Student: The target is a GST C-terminal domain-containing protein from Mesangiospermae.

Target sequence: MEDKLVLLDLWASPFAMRIFGIGRKVWASKGEDQEAEKKELIEALKTMERELGDEHFFGGERIGFVDVALVPITSWFYTFETFVNFSIEAECPKFIAWSKRCLEKESVVKSLPDPKKIYGYALELKKKFGIA

Starting minibinder: MSKKEEIKERFERGKGYLAYIFAKALSNDDGEDSELSLEAFKFMFDSALRILELLYEEEIKKLQ

Predicted complex (target, then binder):
């Protein structure tokens, strides 16, 4: 219980890996593939909302390891929403609320890049690898 | 074992877990966009690792 990190390794690890994989494909894909990846992302985030339940963090009352592993994907949300034209907050409001709670902690805010700068970087990566 | 050593061991386990989940996510990428995937993963991994490092520093600072 004190080390909730260990308990969640087995349950959260597949979801974290899935979210990272889907997230990459959401902004790098086009057309019908992009829509499918968006739906997969939304379903994965909703699964994490259900796992969070009524807790403030996946670590319980305090930020834990699962929170640390998951929160970096949120820096890409502006990019996903802009390229695919949808609202993650509209689809997954509890996940967005969780992310905002994480951003209240100084260690998190200092470590995450500005979402607008991520968008610029994503545009550079698309150009570099020939993805229009 | 001292509290400092316990905190360090927990931090090392956390780093191992981060490395594991990012390696598994990357290995599930079949290569069509693996260079692109690597760049995006580097950003996310570096962010998570930095958060973990700052949390470790906070816990160490609280030892009196």
């Amino acid at each position: 219980m004190e080390d909730k990190l260990v308990l969640l390794d087995l349950w959260a690890s597949p979801f974290a890996m899935r979210i990272f994989g889907i997230g990459r494909k959401v902004w790098a894909s086009k057309g019908e593939d992009q829509e499918a990846e968006k739906k997969e992302l939304i379903e994965a985030l909703k699964t994490m909302e259900r796992e969070l339940g009524d807790e403030h963090f996946f670590g319980g009352e305090r930020i834990g390891f699962v929170d640390v592993a998951l929160v970096p994907i949120t820096s890409w949300f502006y990019t996903f929403e802009t390229f695919v034209n949808f609202s993650i907050e509209a689809e997954c409001p509890k996940f967005i609320a969780w992310s905002k709670r994480c951003l209240e902690k100084e260690s998190v805010v200092k470590s995450l890049p500005d979402p607008k700068k991520i968008y610029g970087y994503a545009l550079e990566l698309k150009k570099k690898f020939g993805i229009a | 074992m001292s509290k400092k050593e316990e905190i360090k061991e927990r931090f090392e386990r956390g780093k191992g877990y981060l490395a594991y989940i990012f390696a598994k996510a990357l290995s599930n990428d079949d290569g069509e966009d693996s260079e692109l995937s690597l760049e995006a993963f580097k950003f996310m991994f570096d962010s998570a690792l930095r958060i973990l490092e700052l949390l470790y520093e906070e816990e160490i600072k609280k030892l009196q």

Tutor: All structures and binding effects here are predictions, not measurements.

Student: The first step mutates the binder's Glu35 to Ile, in helix 2. What happens?

Tutor: Glu35 rests against target Phe129. The mutant scores about level, so the starting design remains the current lead. Isoleucine meets the same ring, apparently with no advantage.

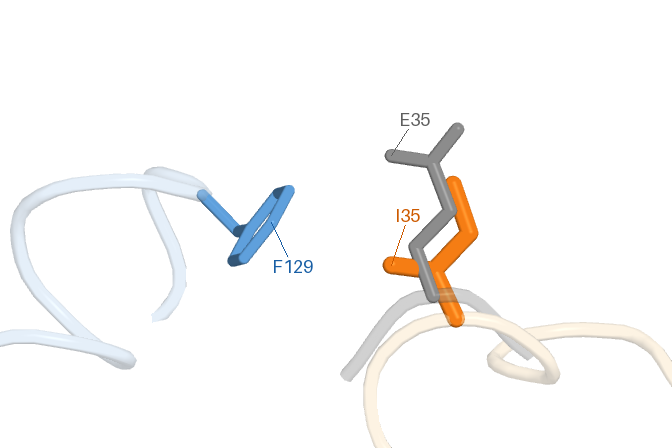
Glu35 to Ile beside target Phe129, with the old side chain gray, the new one orange and the target blue. The close-ups each come from a single predicted structure, whose polar contacts are dashed; the description keeps to bonds found in a majority of the models.

Student: What about Met44 to Leu, in the same helix?

Tutor: Met44 sits among target Phe20, Pro72 and Ile73. The mutation is predicted to improve binding and is kept. Leucine has the same partners, while binder helix 1 gains contacts with target Phe65, Val66 and Val68. A less flexible hydrophobic side chain may seat the binder better.

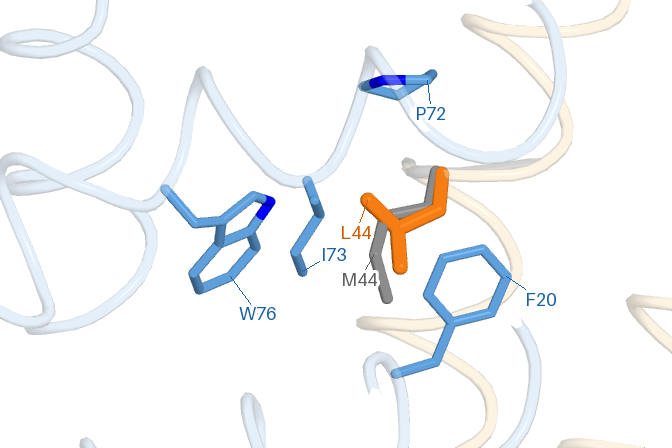
Met44 to Leu among target Phe20, Pro72, Ile73 and Trp76.

Student: And Leu36 to Ile, early in helix 2?

Tutor: Leu36 touches target Arg24, Trp27, Leu125 and Phe129. The variant ranks lower, so leucine stays. Isoleucine loses Arg24 and Leu125, probably because branching nearer the backbone fits this pocket poorly.

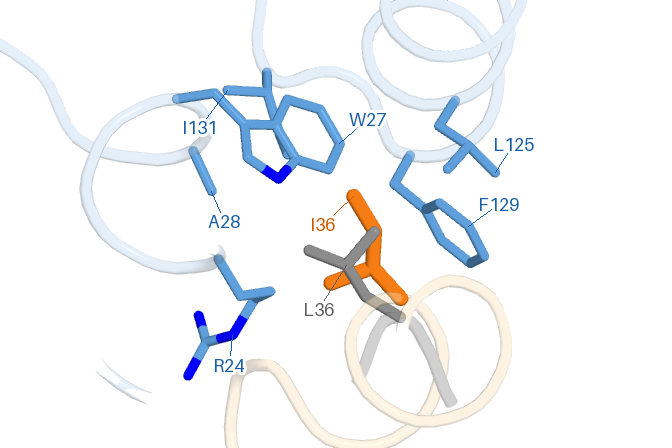
Leu36 to Ile with target Arg24, Trp27, Leu125 and Phe129.

Student: How do Ile21 to Asn and Ala25 to Met fare, in helix 1?

Tutor: Ile21 contacts target Ser13, Met17 and Phe20, and Ala25 also meets Met17. The pair scores far below the current lead and is dropped. Asn21 only grazes Met17, while Met25 lies against Met17 and Phe20. Either lost hydrophobic packing or crowding by methionine could be responsible.

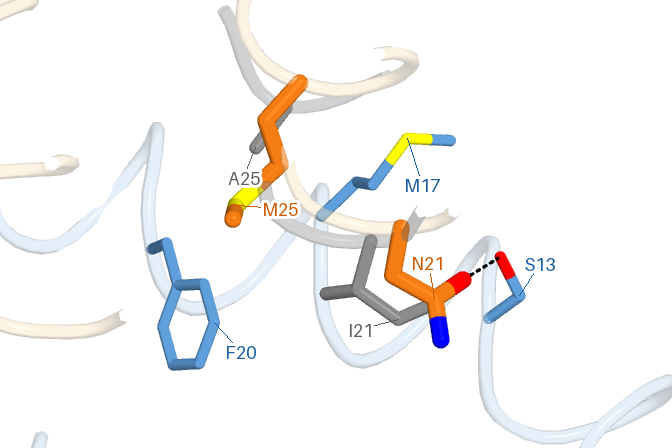
Ile21 to Asn and Ala25 to Met near target Ser13, Met17 and Phe20.

Student: Next come Arg13 to Met in helix 1, with Glu39 to Tyr and Ala48 to Leu in helix 2.

Tutor: Arg13 leans on target Phe65, and Ala48 on target Val68. Glu39 hydrogen-bonds to target Tyr121, pairs with Lys128 and touches Leu125 and Phe129. This design is expected to be a far weaker binder and is discarded. It cannot be placed reliably on the target, so contacts offer no explanation.

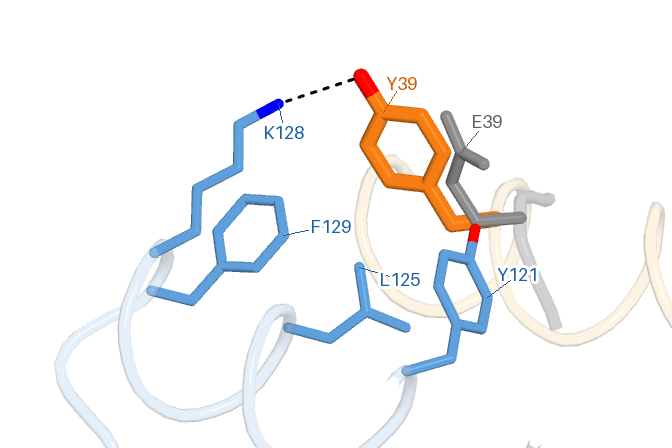
Glu39 to Tyr with target Tyr121, Leu125, Lys128 and Phe129.

Student: What does Ser47 to Thr do, midway along helix 2?

Tutor: Ser47 lies against target Pro72. Threonine is superior by the score and joins the current lead. It keeps Pro72 and reaches target Leu112, so its extra methyl group plausibly fills a small nonpolar gap.

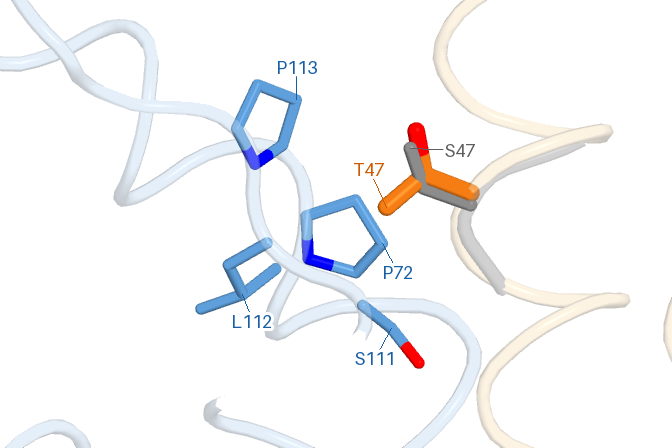
Ser47 to Thr beside target Pro72 and Leu112.

Student: And Phe43 to Trp, one turn earlier?

Tutor: Phe43 contacts target Trp76, Pro113, Ile118 and Tyr121. The ranking is essentially unchanged, and the mutation is not kept. Tryptophan adds target Pro72, but binder Thr47 loses target Leu112, perhaps cancelling the gain.

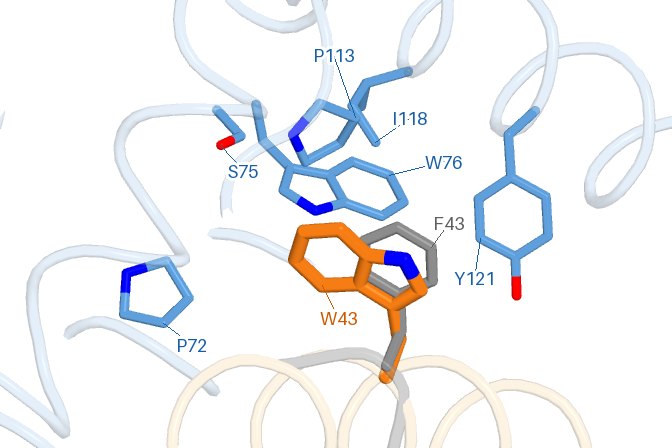
Phe43 to Trp among target Pro72, Trp76, Pro113, Ile118 and Tyr121.

Student: What if Lys24 to Gly, in helix 1, accompanies Glu39 to Met and Phe43 to Asn?

Tutor: Lys24 brushes target Met17, Glu39 touches target Leu125 and pairs with Lys128, and Phe43 sits as before. The combination ranks higher, so all three carry forward. Gly24 remains marginal, Met39 lies on target Leu125 and Phe129, and Asn43 hydrogen-bonds to target Trp76. These interactions may outweigh the lost salt bridge and aromatic packing, though no single mutation can be credited.

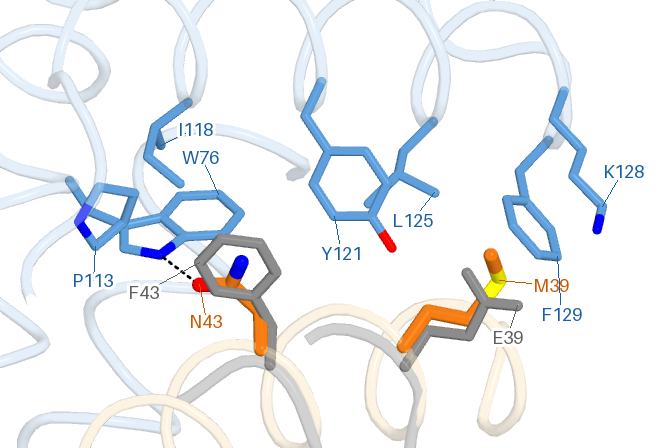
Phe43 to Asn and Glu39 to Met with target Trp76, Leu125, Lys128 and Phe129.

Student: How about Arg10 to Lys and Ile21 to Val in helix 1, plus Arg50 to Gln in helix 2?

Tutor: Arg10 meets target Phe65, Arg50 meets target Ser111, and Ile21 spans target Ser13, Ala16, Met17 and Phe20. The trio scores on a par with the current lead, which stands. Lys10 and Gln50 keep those partners, and Val21 retains Ser13 and Phe20, suggesting that a smaller hydrophobic residue suffices there.

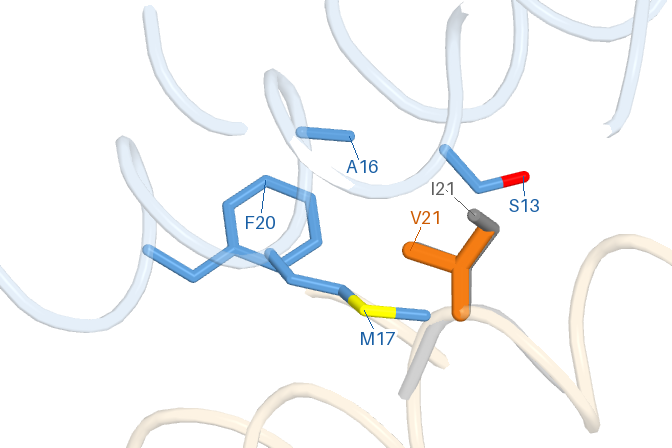
Ile21 to Val near target Ser13, Ala16, Met17 and Phe20.

Student: And Glu32 to Asp, in the binder's loop?

Tutor: Glu32 only skims target Arg24 and Lys30. Predicted binding hardly changes, so glutamate stays. Aspartate still skims Arg24 with the same charge, and length probably matters little at this edge.

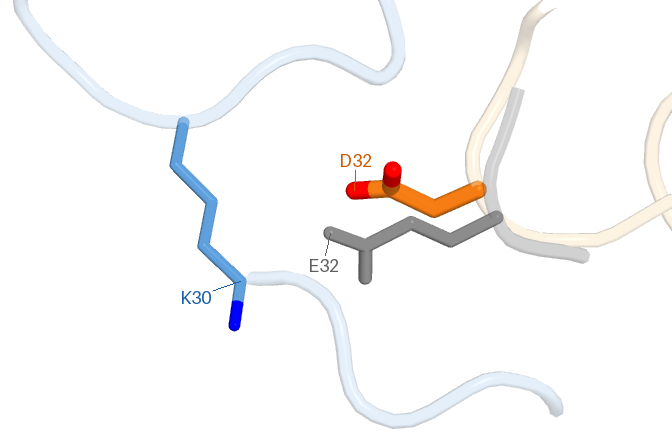
Glu32 to Asp near target Lys30.

Student: What comes of Phe41 to Tyr, in helix 2?

Tutor: Phe41 covers target Phe20, Gly21 and Arg24. Tyrosine ranks about equally and is not adopted. It holds only Phe20, which may be the contact that counts most.

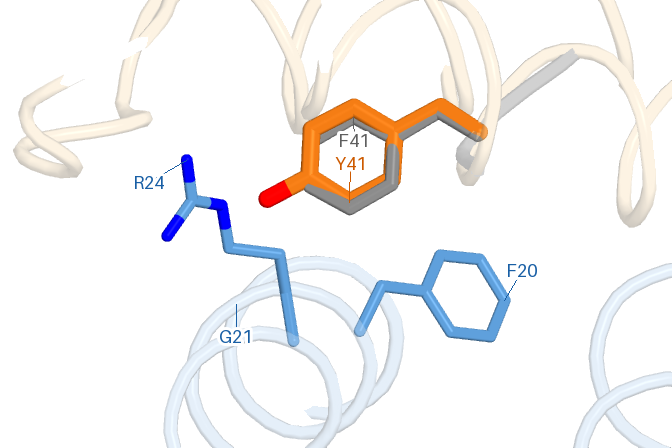
Phe41 to Tyr with target Phe20, Gly21 and Arg24.

Student: And Phe45 to Lys, a turn further on?

Tutor: Phe45 has no consistent partner on the target. The variant scores much the same, leaving the current lead in place. Lysine finds no partner either, which likely explains the tolerance.

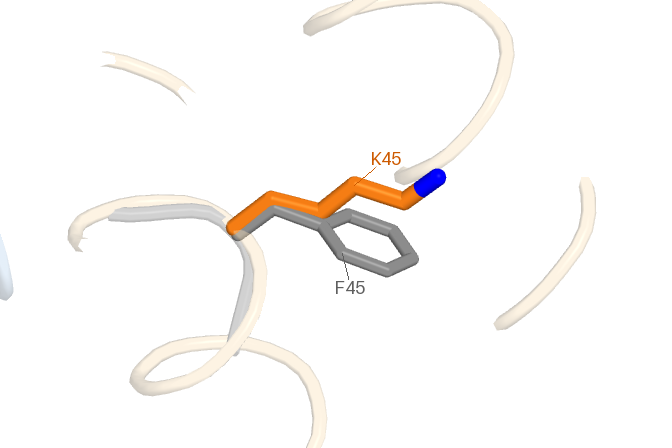
Phe45 to Lys, with no target residue close enough to draw.

Student: What about Phe22 to Val in helix 1, with Asp33 to Tyr in the loop?

Tutor: Phe22 makes no lasting target contact here. Asp33 has a backbone hydrogen bond with target Arg24, forms a salt bridge with Lys30 and touches Phe129. The pair is predicted to impair binding and is set aside. Val22 grazes target Phe20, while Tyr33 loses all those interactions. That loss may be the cause, although helix 1 also sheds contacts.

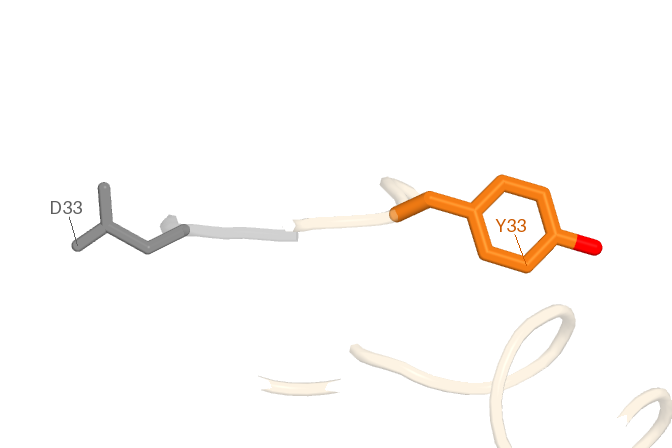
Asp33 to Tyr, with the old binder laid onto the new pose and no target residue close enough to draw.

Student: How does Arg50 to Ser do?

Tutor: Arg50 rests on target Ser111. The two designs score alike, so arginine remains. Serine hydrogen-bonds to Ser111, seemingly an even trade for the packing.

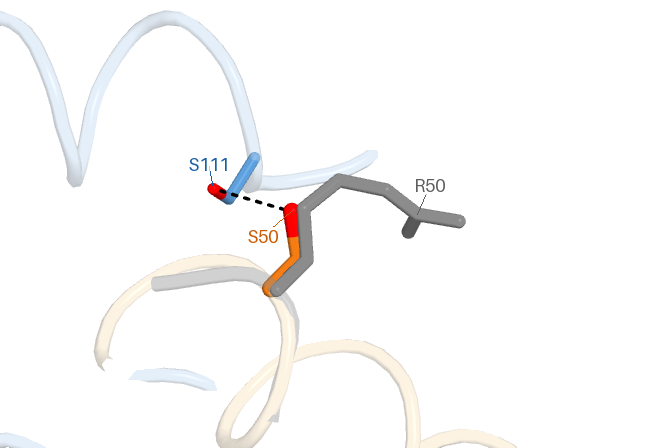
Arg50 to Ser beside target Ser111.

Student: And Arg10 to Met with Gly14 to Val, both in helix 1?

Tutor: Arg10 lies on target Phe65, which Gly14 just brushes. The result is inferior by the score and is dropped. Met10 only grazes target Leu7 and Leu8, while Val14 presses on Leu7 and Phe65. Binder Arg13, Tyr17 and Leu18 lose their respective contacts with target Phe65, Val66 and Val68, so valine's bulk may shift the helix, though its effect is not isolated.

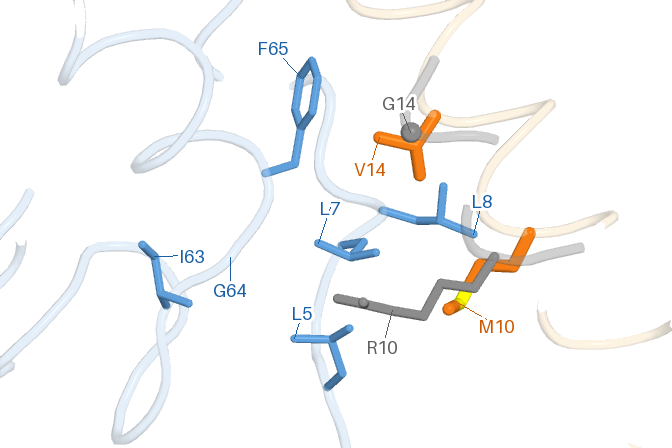
Arg10 to Met and Gly14 to Val near target Leu7, Leu8 and Phe65.

Student: What happens with Ala40 to Leu and Leu44 to Trp, in helix 2?

Tutor: Ala40 touches target Trp76, and Leu44 touches target Phe20, Pro72 and Ile73. This design is expected to be a stronger binder and becomes the current lead. Both positions keep their partners, while Leu40 adds target Arg24 and Trp27, and Trp44 adds Arg24 and Trp76. Together, the larger side chains probably fill this mostly hydrophobic surface more completely.

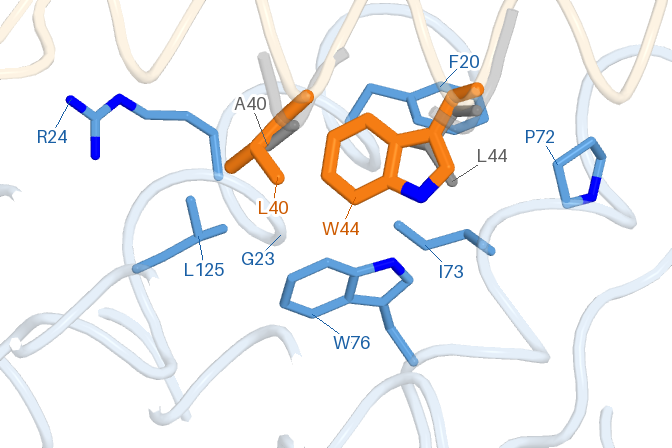
Leu44 to Trp and Ala40 to Leu among target Phe20, Arg24, Pro72, Ile73 and Trp76.

Student: And Glu35 to Trp, Arg50 to Ile and Ile51 to Leu, along that helix?

Tutor: Glu35 now pairs with target Lys128 and touches Phe129. Arg50 meets target Ser111, and Ile51 contacts target Val68, Val108 and Ser111. The variant scores below the current lead and is not kept. Their packing partners persist, and Leu51 adds target Ser107, but the salt bridge disappears. Since isoleucine was tolerated at 35 earlier, tryptophan's bulk or the changed shapes at 50 and 51 could matter as much as charge.

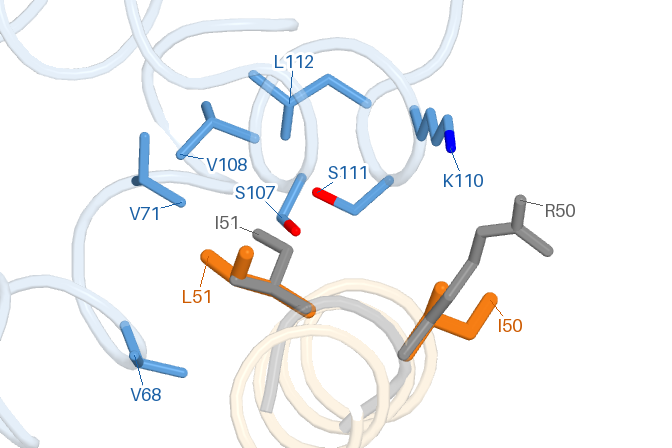
Ile51 to Leu and Arg50 to Ile with target Val68, Ser107, Val108 and Ser111.

Student: What about Leu40 to Asn with Glu58 to Asp, also in helix 2?

Tutor: Leu40 nestles against target Arg24, Trp27 and Trp76, while Glu58 pairs with target Lys105 and hydrogen-bonds to Ser107. The design ranks far lower and is discarded. Asn40 loses both tryptophans, and Asp58 keeps Ser107 but loses the salt bridge. A polar amide beside aromatic rings and a shorter acid may both contribute.

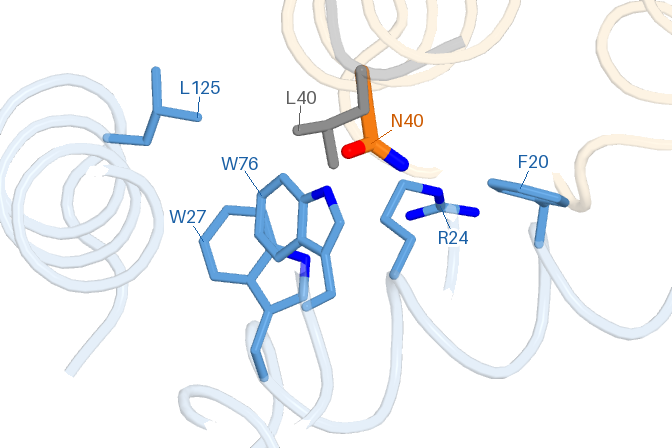
Leu40 to Asn near target Arg24, Trp27 and Trp76.

Student: Which design is best overall?

Tutor: The one carrying Lys24 to Gly, Glu39 to Met, Ala40 to Leu, Phe43 to Asn, Met44 to Trp and Ser47 to Thr. It ranks far higher than the start, and its interface is confidently predicted.

Its sequence: MSKKEEIKERFERGKGYLAYIFAGALSNDDGEDSELSLMLFKNWFDTALRILELLYEEEIKKLQ

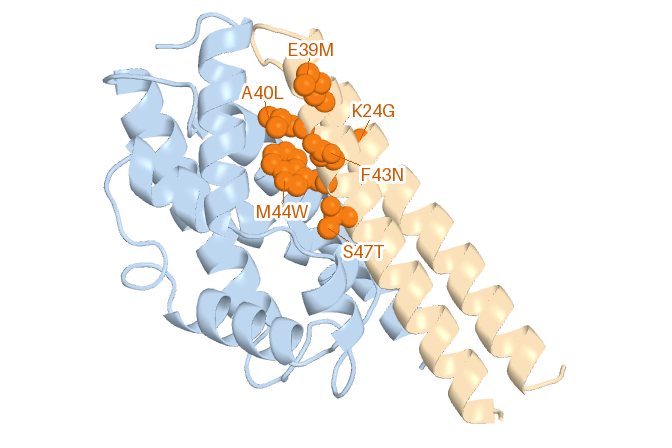
The whole final complex, with the target pale blue, the binder pale orange and side chains that differ from the start as orange spheres.

Student: So what does this target want from a binder?

Tutor: The predictions favor a hydrophobic helix 2 face over target Phe20, Trp27, Pro72, Ile73 and Trp76, with leucine at binder positions 36 and 40, an aromatic ring at 41, tryptophan at 44 and threonine at 47. Helix 1 appears to need a hydrophobic residue at 21, and its Tyr17 and Leu18 cover the target patch around Phe65 and Val68. At the edges, the favored design has methionine at 39 against target Phe129, aspartate at 33 by target Arg24, and glutamate at 58 reaching target Lys105. Binder positions 32, 43, 45 and 50 accept some variety.

The predictions argue against isoleucine at 36. More tentatively, because these came in combinations, they disfavor asparagine at 21 or 40, added bulk at 14, tyrosine at 33 and a shorter acid at 58.